Q: Which surface of the target does the binder cover?

A: The target is a LytTr DNA-binding domain-containing protein from Spirosoma. The binder, a nanobody, lies across a largely hydrophobic patch of strands and neighbouring loops. All structures and binding outcomes here are computed, not measured.

Q: The target sequence is MITQAEEGAQLLIPAYRHIQDTQLITRLEGRGNYTAVFLKDKTYPLIVSRTLKFFEDQLTDFIRINKSTMINPRYINKVIKVDAKTVSLLLSDGVLKLTSRRRVADTLARLAN

The starting binder is QVQLVESGGGLVQAGGSLRLSCAASGSTFRILLMGWYRQAPGKQRDFLAVITSGGSPYYADSVKGRFTISRDNAKNTAYLQMNSLKVEDTAVYYCAAHYANNYGGSYWGQGTQVTVSS

Predicted structure:
């Protein structure tokens, strides 16, 4: 077994492997220089020492809904119109995330197709 | 400094009712969403209901028809009216709030225990 674990039990995920596994990713949350990668049916996210931008450039079918959050549209259960300028997404696991005002139009357009 | 304080939990007989309250304080930003979740021992936290600042509610299917969420924007307080309670509703109930400019998502209360006895 040749698996390298980063501190805190994180795994480094190769870029081409991410493409192969992307259907299991439910959302990504950026924290400065790190990204929390949330997976279907897993309690704890993988912590990857890459920015959210790194993932945004590669996961083009995901939607960046605010500065810190990218969503896999496959796992959106409901779109909640909060007010004229704000939308929230309810994910299939009950997580709620807000779309920033600047990204609402793009988010809705991406979800319509 | 944001604080959410739940109240109204307790022990109730099956078929009974409880009303939970959640008061939010410590921020001047508008609260866009207030919601209720619950967690039973050994289980993941379940979504129950959320209400927008405009008063539009959304419910999980498991509680639709029995639970009603409401809010008072002037008091920054959300309520969960729980009717026809079942033993399966026994859990710690958590309030959550989503503020207009929060990068990290939501703030959570410490929870209030609801115990439904048969």
């Amino acid at each position: 077994m040749i698996t390298q674990a980063e501190e805190g039990a994180q795994l480094l995920i190769p870029a081409y492997r991410h493409i192969q596994d992307t259907q299991l990713i439910t959302r990504l949350e950026g924290r400065g220089n790190y990204t929390a990668v949330f997976l279907k049916d897993k309690t704890y996210p993988l912590i990857v020492s890459r920015t959210l931008k790194f993932f945004e450039d590669q996961l083009t079918d995901f939607i960046r809904i605010n500065k810190s959050t990218m969503i896999n549209p496959r796992y959106i259960n409901k779109v909640i119109k909060v007010d004229a300028k704000t939308v929230s997404l309810l994910l299939s696991d009950g997580v709620l995330k807000l779309t920033s005002r600047r990204r609402v139009a793009d988010t809705l357009a991406r979800l319509a197709n | 400094q944001v604080q959410l304080v739940e109240s109204g939990g307790g022990l109730v007989q099956a078929g009974g009712s409880l009303r939970l309250s959640c008061a939010a304080s410590g921020s001047t930003f508008r609260i866009l969403l207030m919601g209720w979740y619950r967690q039973a021992p050994g289980k993941q936290r379940d979504f129950l209901a959320v209400i927008t600042s405009g008063g539009s509610p959304y419910y999980a299917d498991s509680v639709k028809g029995r639970f009603t969420i409401s809010r008072d924007n002037a008091k920054n307080t959300a309520y969960l009216q729980m009717n026809s309670l079942k033993v399966e509703d026994t859990a710690v109930y958590y309030c959550a709030a989503h503020y207009a400019n929060n990068y990290g998502g939501s703030y959570w209360g410490q929870g209030t225990q609801v115990t439904v006895s048969s």

Where do they meet?

A: Numbering runs sequentially along each chain, without an antibody scheme. The binder's CDR loops and part of its framework cover the target's Lys78, Ile80, Val82, Leu90, Gly94, Leu96 and Leu98. Edited residues are always the binder's, and the partners they touch are the target's. Each trial is compared with the parent sequence, the best design so far.

Q: Ser53 in CDR2 grazes Val82; in CDR3, His98 packs on Leu96 and Leu98, and Gly104 grazes Lys97. True or false: Ser53→Ile, His98→Ile and Gly104→Asp would cost binding.

A: False; predicted binding improves, and this becomes the parent sequence. Ile53 still grazes Val82, Ile98 keeps both leucines, and Asp104 hydrogen-bonds to Ser68, though the binder's Arg30 loses its salt bridge to the target's Asp83. Isoleucine plausibly suits the leucines better than polar histidine, but no edit can be credited separately.

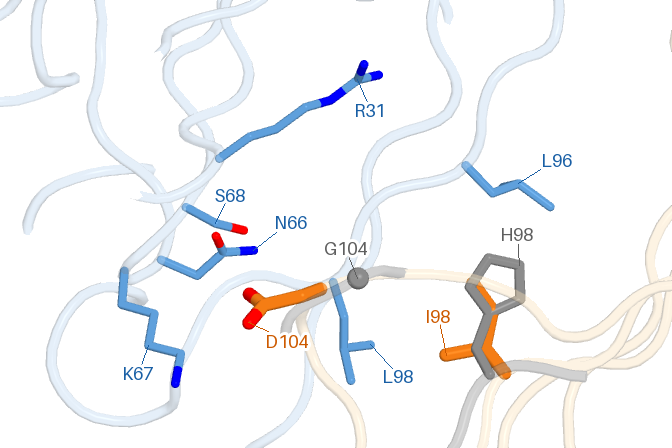
Gly104→Asp and His98→Ile near Ser68, Leu96 and Leu98, with old side chains gray, new ones orange and target residues blue. Each close-up shows one of several predicted models, with close polar atoms joined by dashes; the description keeps to bonds found in a majority of the models.

Q: Ile98 rests on those leucines, while Pro57 in CDR2 and Ala100 in CDR3 have no steady partner. What follows from Pro57→Ala, Ile98→Arg and Ala100→Ser?

A: Decline, as predicted. Arg98 only brushes Leu96, Lys97 and Leu98, and the other two remain out of contact. A charge probably fits this greasy spot poorly.

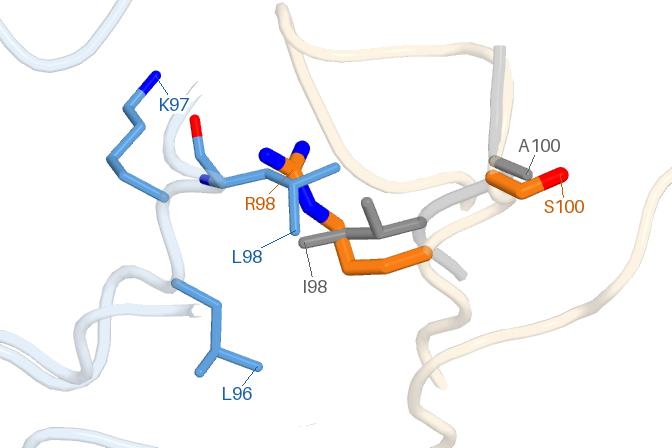
Ile98→Arg and Ala100→Ser, with the target's Leu96, Lys97 and Leu98.

Q: Leu32 in CDR1 packs on Val82 and Leu98, Ile53 grazes Val82, and Tyr58 in CDR2 packs on Lys78 and Ile80. How do Leu32→Ser, Ile53→Ser and Tyr58→Leu alter recognition?

A: Predicted recognition worsens greatly. Neither serine holds a contact, and the binder shifts, placing Leu58 against Ile80, Lys81 and Val82. Its framework Tyr37 loses a hydrogen bond to the target's Gly94 backbone. Lost hydrophobic packing may let it slide.

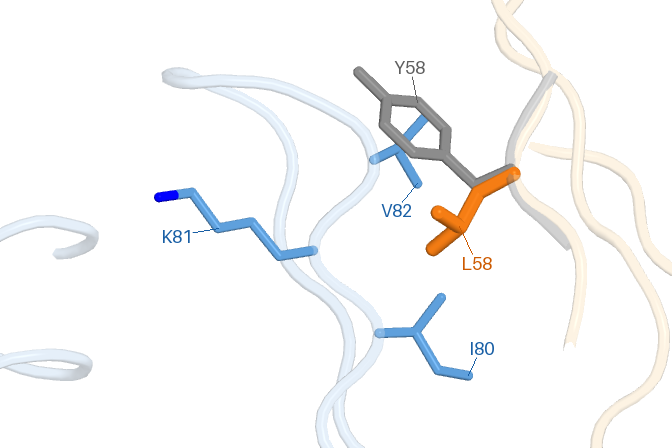
Tyr58→Leu near Ile80, Lys81 and Val82, with the old binder overlaid on the new pose.

Q: Leu33 in CDR1 contacts Val82, Val50 in CDR2 contacts Leu96, and Tyr103 in CDR3 lies on Leu98, Thr99 and Ser100. Do Leu33→Trp, Val50→Asp and Tyr103→Lys make the binder stick better?

A: No, predicted binding is far worse, and no reliable binding arrangement emerges. Tryptophan might crowd the interface, or aspartate might bury a charge against Leu96.

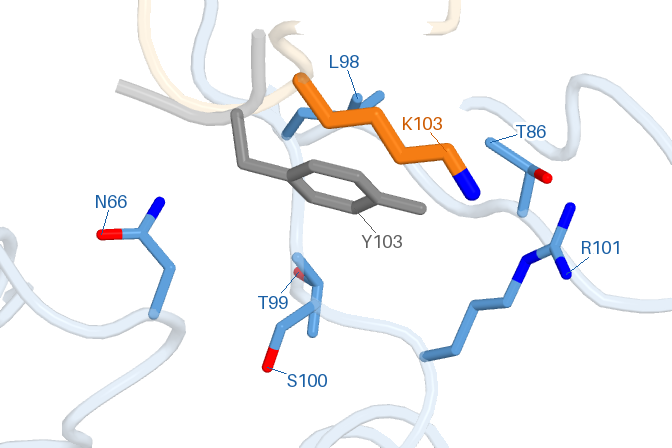
Tyr103→Lys overlaid on the parent's pose, near Leu98, Thr99 and Ser100.

Q: Leu32 sits against Val82 and Leu98. Would Leu32→Phe tighten or loosen the grip?

A: Loosen it sharply, the predictions say, leaving the binder's placement uncertain. Phenylalanine is hydrophobic too, so its larger, rigid ring is the likely problem.

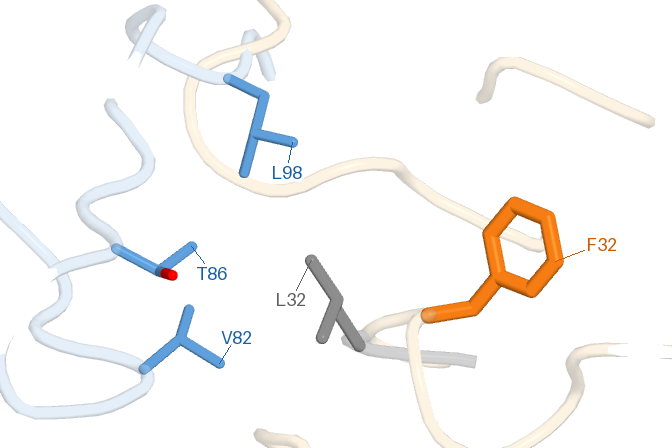
Leu32→Phe overlaid on the parent's pose, near Val82, Thr86 and Leu98.

Q: Tyr58 covers Lys78 and Ile80. After Tyr58→Ala, how well does the binder bind?

A: Less well, by prediction. The binder shifts and Ala58 meets Val82, which the binder's Leu32 and Leu33 release; Tyr37 again loses its hydrogen bond. Reaching Lys78 and Ile80 seems to help hold the binder in register.

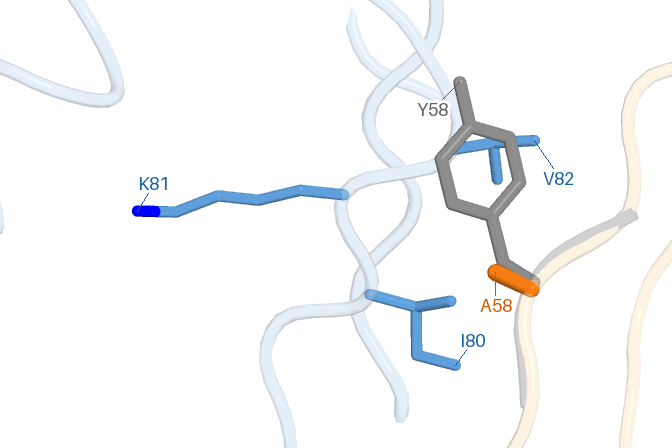
Tyr58→Ala near Ile80, Lys81 and Val82, with the old binder overlaid on the new pose.

Q: Leu33 touches Val82, Tyr58 touches Lys78 and Ile80, and Asn102 in CDR3 skims Leu98. True or false: Leu33→Ile, Tyr58→Phe and Asn102→Phe would cost binding.

A: True, the predicted loss is large, with no dependable complex. The first two edits look conservative, but without trustworthy contacts the cause stays open.

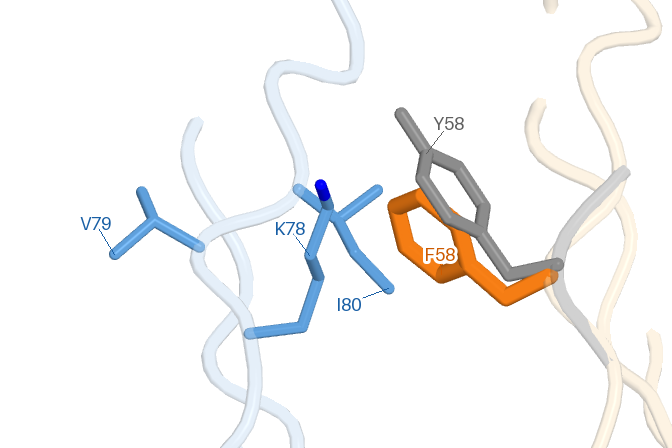
Tyr58→Phe overlaid on the parent's pose, near Lys78, Val79 and Ile80.

Q: Tyr103 lies on Leu98, Thr99 and Ser100. What change in binding follows Tyr103→Trp?

A: None to speak of is predicted. Trp103 keeps Leu98 and trades the other partners for Asn66 and Lys67, while the binder's Asp104 loses its bond to Ser68. Gains and losses may cancel, so the parent sequence stays.

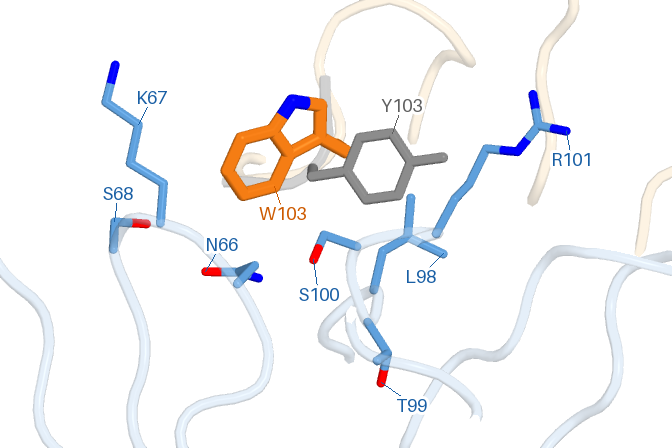
Tyr103→Trp near Asn66, Lys67 and Leu98.

Q: Tyr58 meets Lys78 and Ile80, Tyr99 in CDR3 skims Leu98, and Tyr103 spans Leu98 to Ser100. How do Tyr58→Met, Tyr99→Trp and Tyr103→His alter recognition?

A: It worsens in the prediction. Met58 keeps both partners, but Trp99 has none and His103 only brushes Asn66 and Leu98. Thinner CDR3 packing may contribute, though the edits cannot be separated.

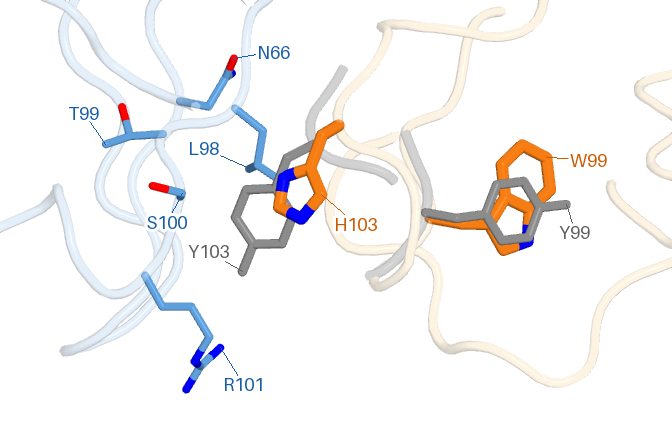
Tyr103→His and Tyr99→Trp near the target's Asn66 and Leu98 to Arg101.

Q: Does Tyr103→Ile, replacing the ring on Leu98, Thr99 and Ser100, make the binder stick better?

A: No, predicted binding stays roughly where it was. Ile103 retains Leu98 and Ser100, and the binder's Leu33 picks up Leu98. An aromatic ring appears dispensable here.

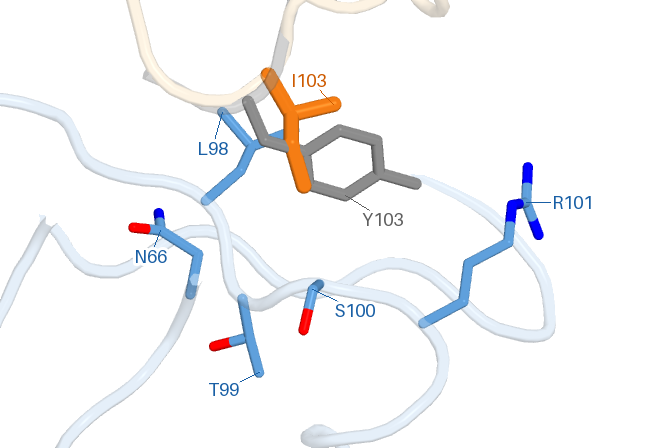
Tyr103→Ile near Leu98, Thr99 and Ser100.

Q: Would Tyr103→Glu, against the same three residues, tighten or loosen the grip?

A: Neither, by prediction. Glu103 packs on Leu98 and Ser100 and makes a backbone hydrogen bond with Asn66. The site is probably open enough to leave the charge in water.

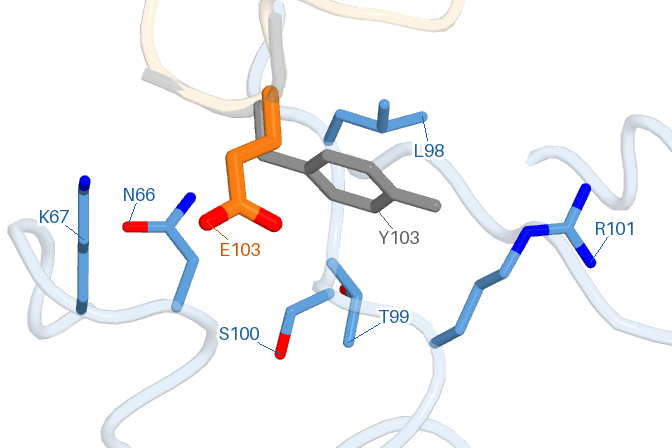
Tyr103→Glu near Asn66, Leu98 and Ser100.

Q: Tyr58 rests on Lys78 and Ile80, Tyr103 on Leu98 to Ser100, and Asp104 bonds to Ser68. After Tyr58→Met, Tyr103→Val and Asp104→Leu, how well does it bind?

A: Far less well, according to the prediction. Met58 holds its partners, but Val103 loses contact, Leu104 merely grazes Ser68, and the binder's Ile98 leaves the target's Leu98. Several CDR3 contacts slipping together may explain it, although methionine could share the blame.

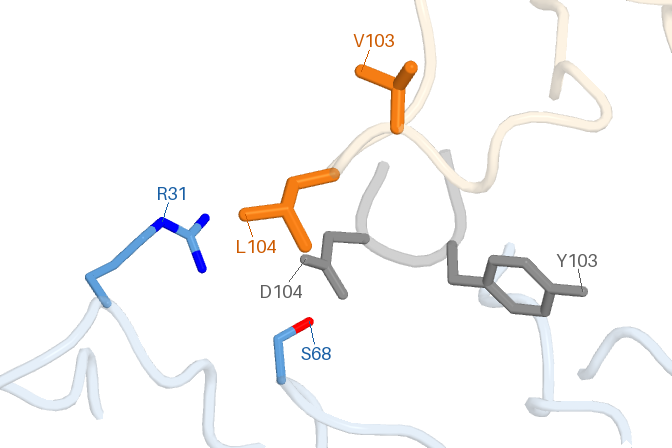
Tyr103→Val and Asp104→Leu, with the target's Arg31 and Ser68 and the old binder overlaid on the new pose.

Q: Leu33 packs on Val82, Tyr58 on Lys78 and Ile80, and Asp104 bonds to Ser68. True or false: Leu33→Tyr, Tyr58→Asp and Asp104→Asn would cost binding.

A: False; predicted binding is retained. Tyr33 packs on Ile80, Val82, Ser88 and Leu96, hydrogen-bonding to Ser88 and the Ile80 backbone. Asp58 keeps Ile80 and forms a salt bridge with Lys78. Losses may offset this: Asn104 only skims Ser68, and the binder's Leu32 and Val50 release Val82 and Leu96, respectively. The parent sequence stands.

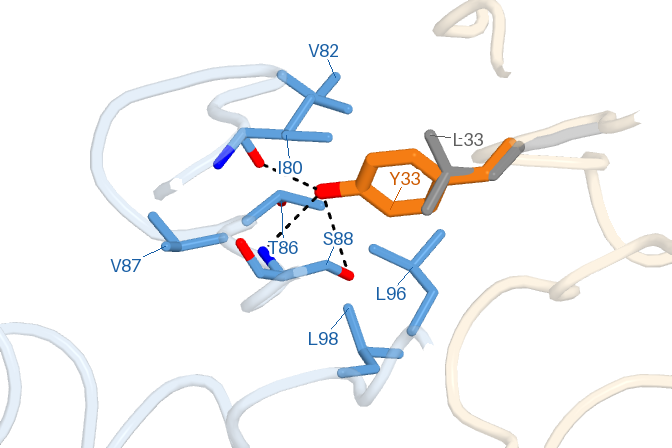
Leu33→Tyr near Ile80, Val82, Ser88 and Leu96.

Q: Ile53 grazes Val82, Tyr58 covers Lys78 and Ile80, and Tyr103 covers Leu98 to Ser100. What follows from Ile53→Val, Tyr58→Gly and Tyr103→Arg?

A: Decline, predicted to be steep, with no credible docking. Glycine removes the side chain at 58, and arginine might be repelled by the target's nearby Arg101; neither explanation is isolated.

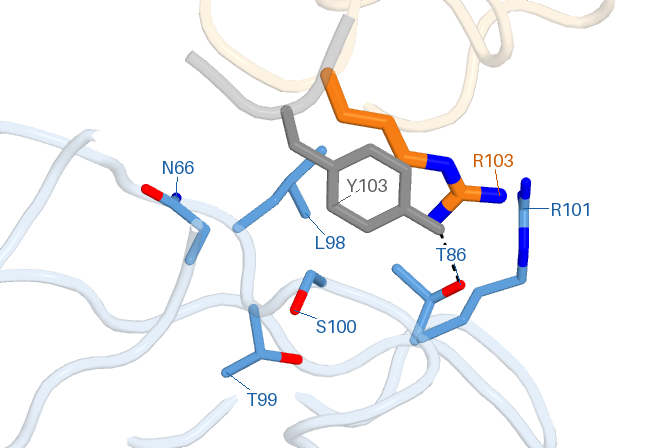
Tyr103→Arg near Leu98, Ser100 and Arg101.

Q: Leu33 meets Val82, Tyr58 meets Lys78 and Ile80, and Tyr103 meets Leu98 to Ser100. How do Leu33→Phe, Tyr58→Asp and Tyr103→Ile alter recognition?

A: Predicted recognition is much poorer, and the binder finds no convincing position. Ile103 is tolerated alone and Asp58 alongside Tyr33, so the hydroxyl that phenylalanine lacks may matter in this combination.

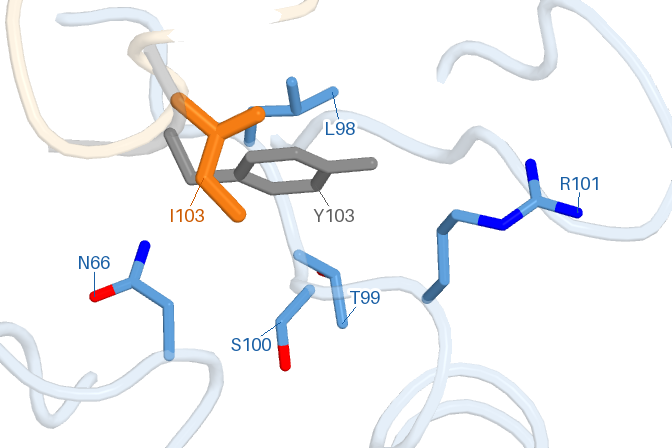
Tyr103→Ile near Asn66, Leu98 and Ser100.

Q: Ile53 skims Val82, Asn102 skims Leu98, and Tyr103 packs on Leu98 to Ser100. Do Ile53→Trp, Asn102→Leu and Tyr103→Ser make the binder stick better?

A: No, predicted binding is about level. Trp53 still only skims Val82, and Leu102 and Ser103 touch nothing steadily. Perhaps compensating, the binder's Arg30 regains the target's Asp83, and its Leu32 reaches Thr86.

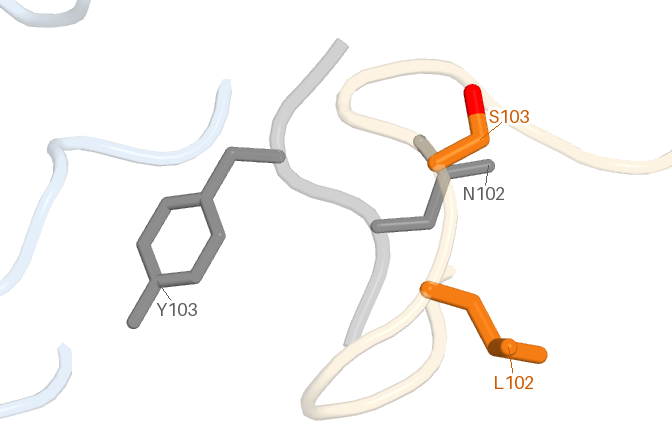
Tyr103→Ser and Asn102→Leu, with the old binder overlaid on the new pose and no target residue close enough to draw.

Q: Leu32 packs on Val82 and Leu98. Would Leu32→Val tighten or loosen the grip?

A: Tighten it, in the prediction, and this becomes the parent sequence. Val32 packs on Thr86 instead, and the binder's Tyr103 gains Asn66 while its Asp104 loses the Ser68 bond. Given phenylalanine's result, a compact side chain may seat better, though the contacts alone do not explain the gain.

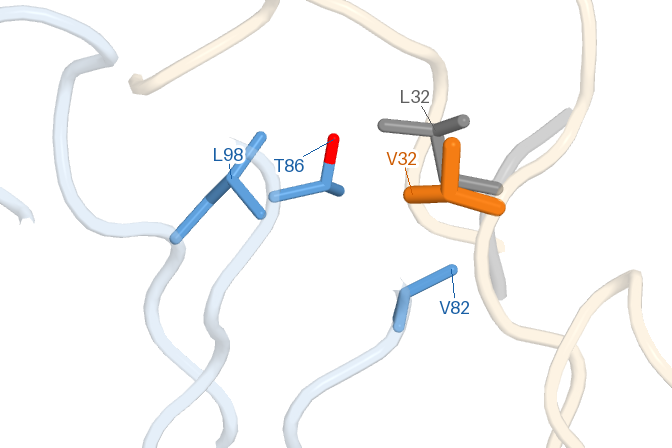
Leu32→Val near Val82, Thr86 and Leu98.

Q: Val32 touches Thr86, Leu33 grazes Ile80, Val82, Ser88 and Leu96, and Tyr103 covers Asn66 and Leu98 to Ser100. After Val32→Leu, Leu33→Met and Tyr103→Ser, how well does it bind?

A: Less well, as modelled. Leu32 returns to Val82 and Met33 packs on Ile80, Val82 and Ser88, but Ser103 keeps only Leu98 and the binder's Ile98 loses Leu96. Undoing the valine probably accounts for some of the drop.

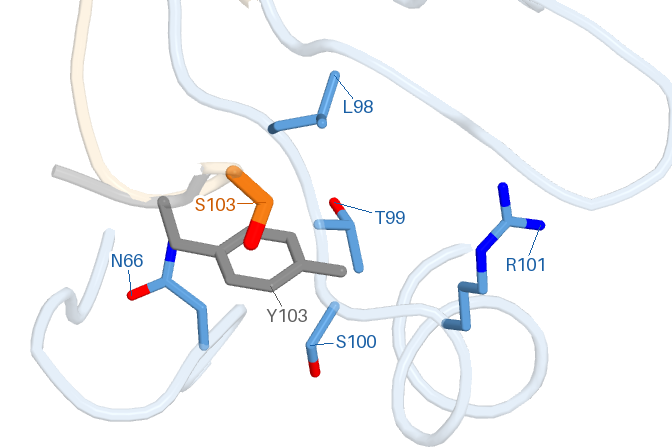
Tyr103→Ser near Asn66, Leu98, Thr99 and Ser100.

Q: Thr52 in CDR2 packs on Val82. True or false: Thr52→Gly would cost binding.

A: True, and heavily, by prediction. Gly52 hardly reaches Val82 and the binder's Ile98 loses Leu96, although its Val32 gains Leu98 and its Asp104 regains Ser68. Glycine probably leaves a gap and may make the loop floppier.

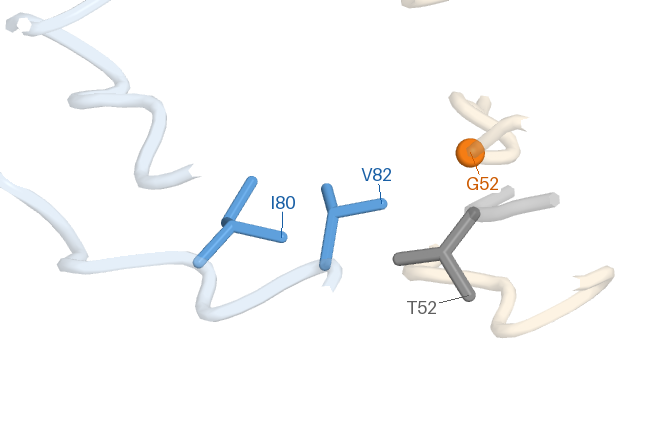
Thr52→Gly near Ile80 and Val82.

Q: Which design is best overall?

A: The one carrying Leu32→Val, Ser53→Ile, His98→Ile and Gly104→Asp, predicted to bind far better than the start, with a confidently modelled interface.

Its sequence is QVQLVESGGGLVQAGGSLRLSCAASGSTFRIVLMGWYRQAPGKQRDFLAVITIGGSPYYADSVKGRFTISRDNAKNTAYLQMNSLKVEDTAVYYCAAIYANNYDGSYWGQGTQVTVSS

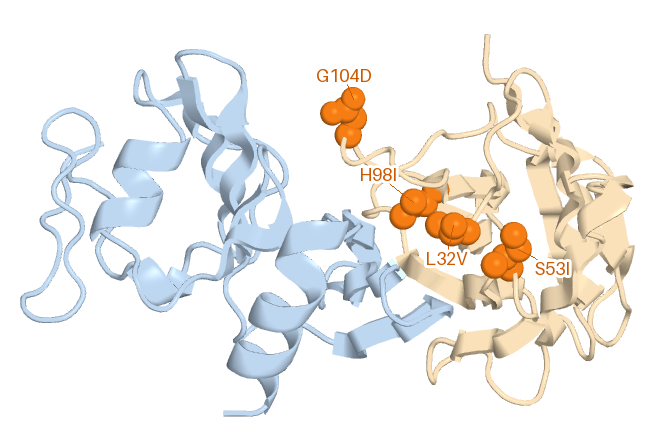
The final complex, with the target pale blue, the binder pale orange and the changed side chains as orange spheres.

Q: What does this target want from a binder?

A: The predictions favor closely fitted, mostly uncharged packing across its strands: compact Val32 on Thr86, Thr52 on Val82, Tyr58 on Lys78 and Ile80, and aliphatic Ile98 on Leu96 and Leu98. In the binder's framework, Phe47 covers Leu90, while Tyr37 and Gln44 hydrogen-bond to the target's Gly94 backbone and Thr43, respectively. Binder position 103 is permissive, accepting tyrosine, tryptophan, isoleucine or glutamate, and Asp104's bond to Ser68 appears dispensable.

They disfavor a bulky ring at binder position 32 and stripping the side chain from 52 or 58. Less certainly, since those edits come in groups, they argue against charges at 50 or 98, facing the target's leucines, and positive charge at 103.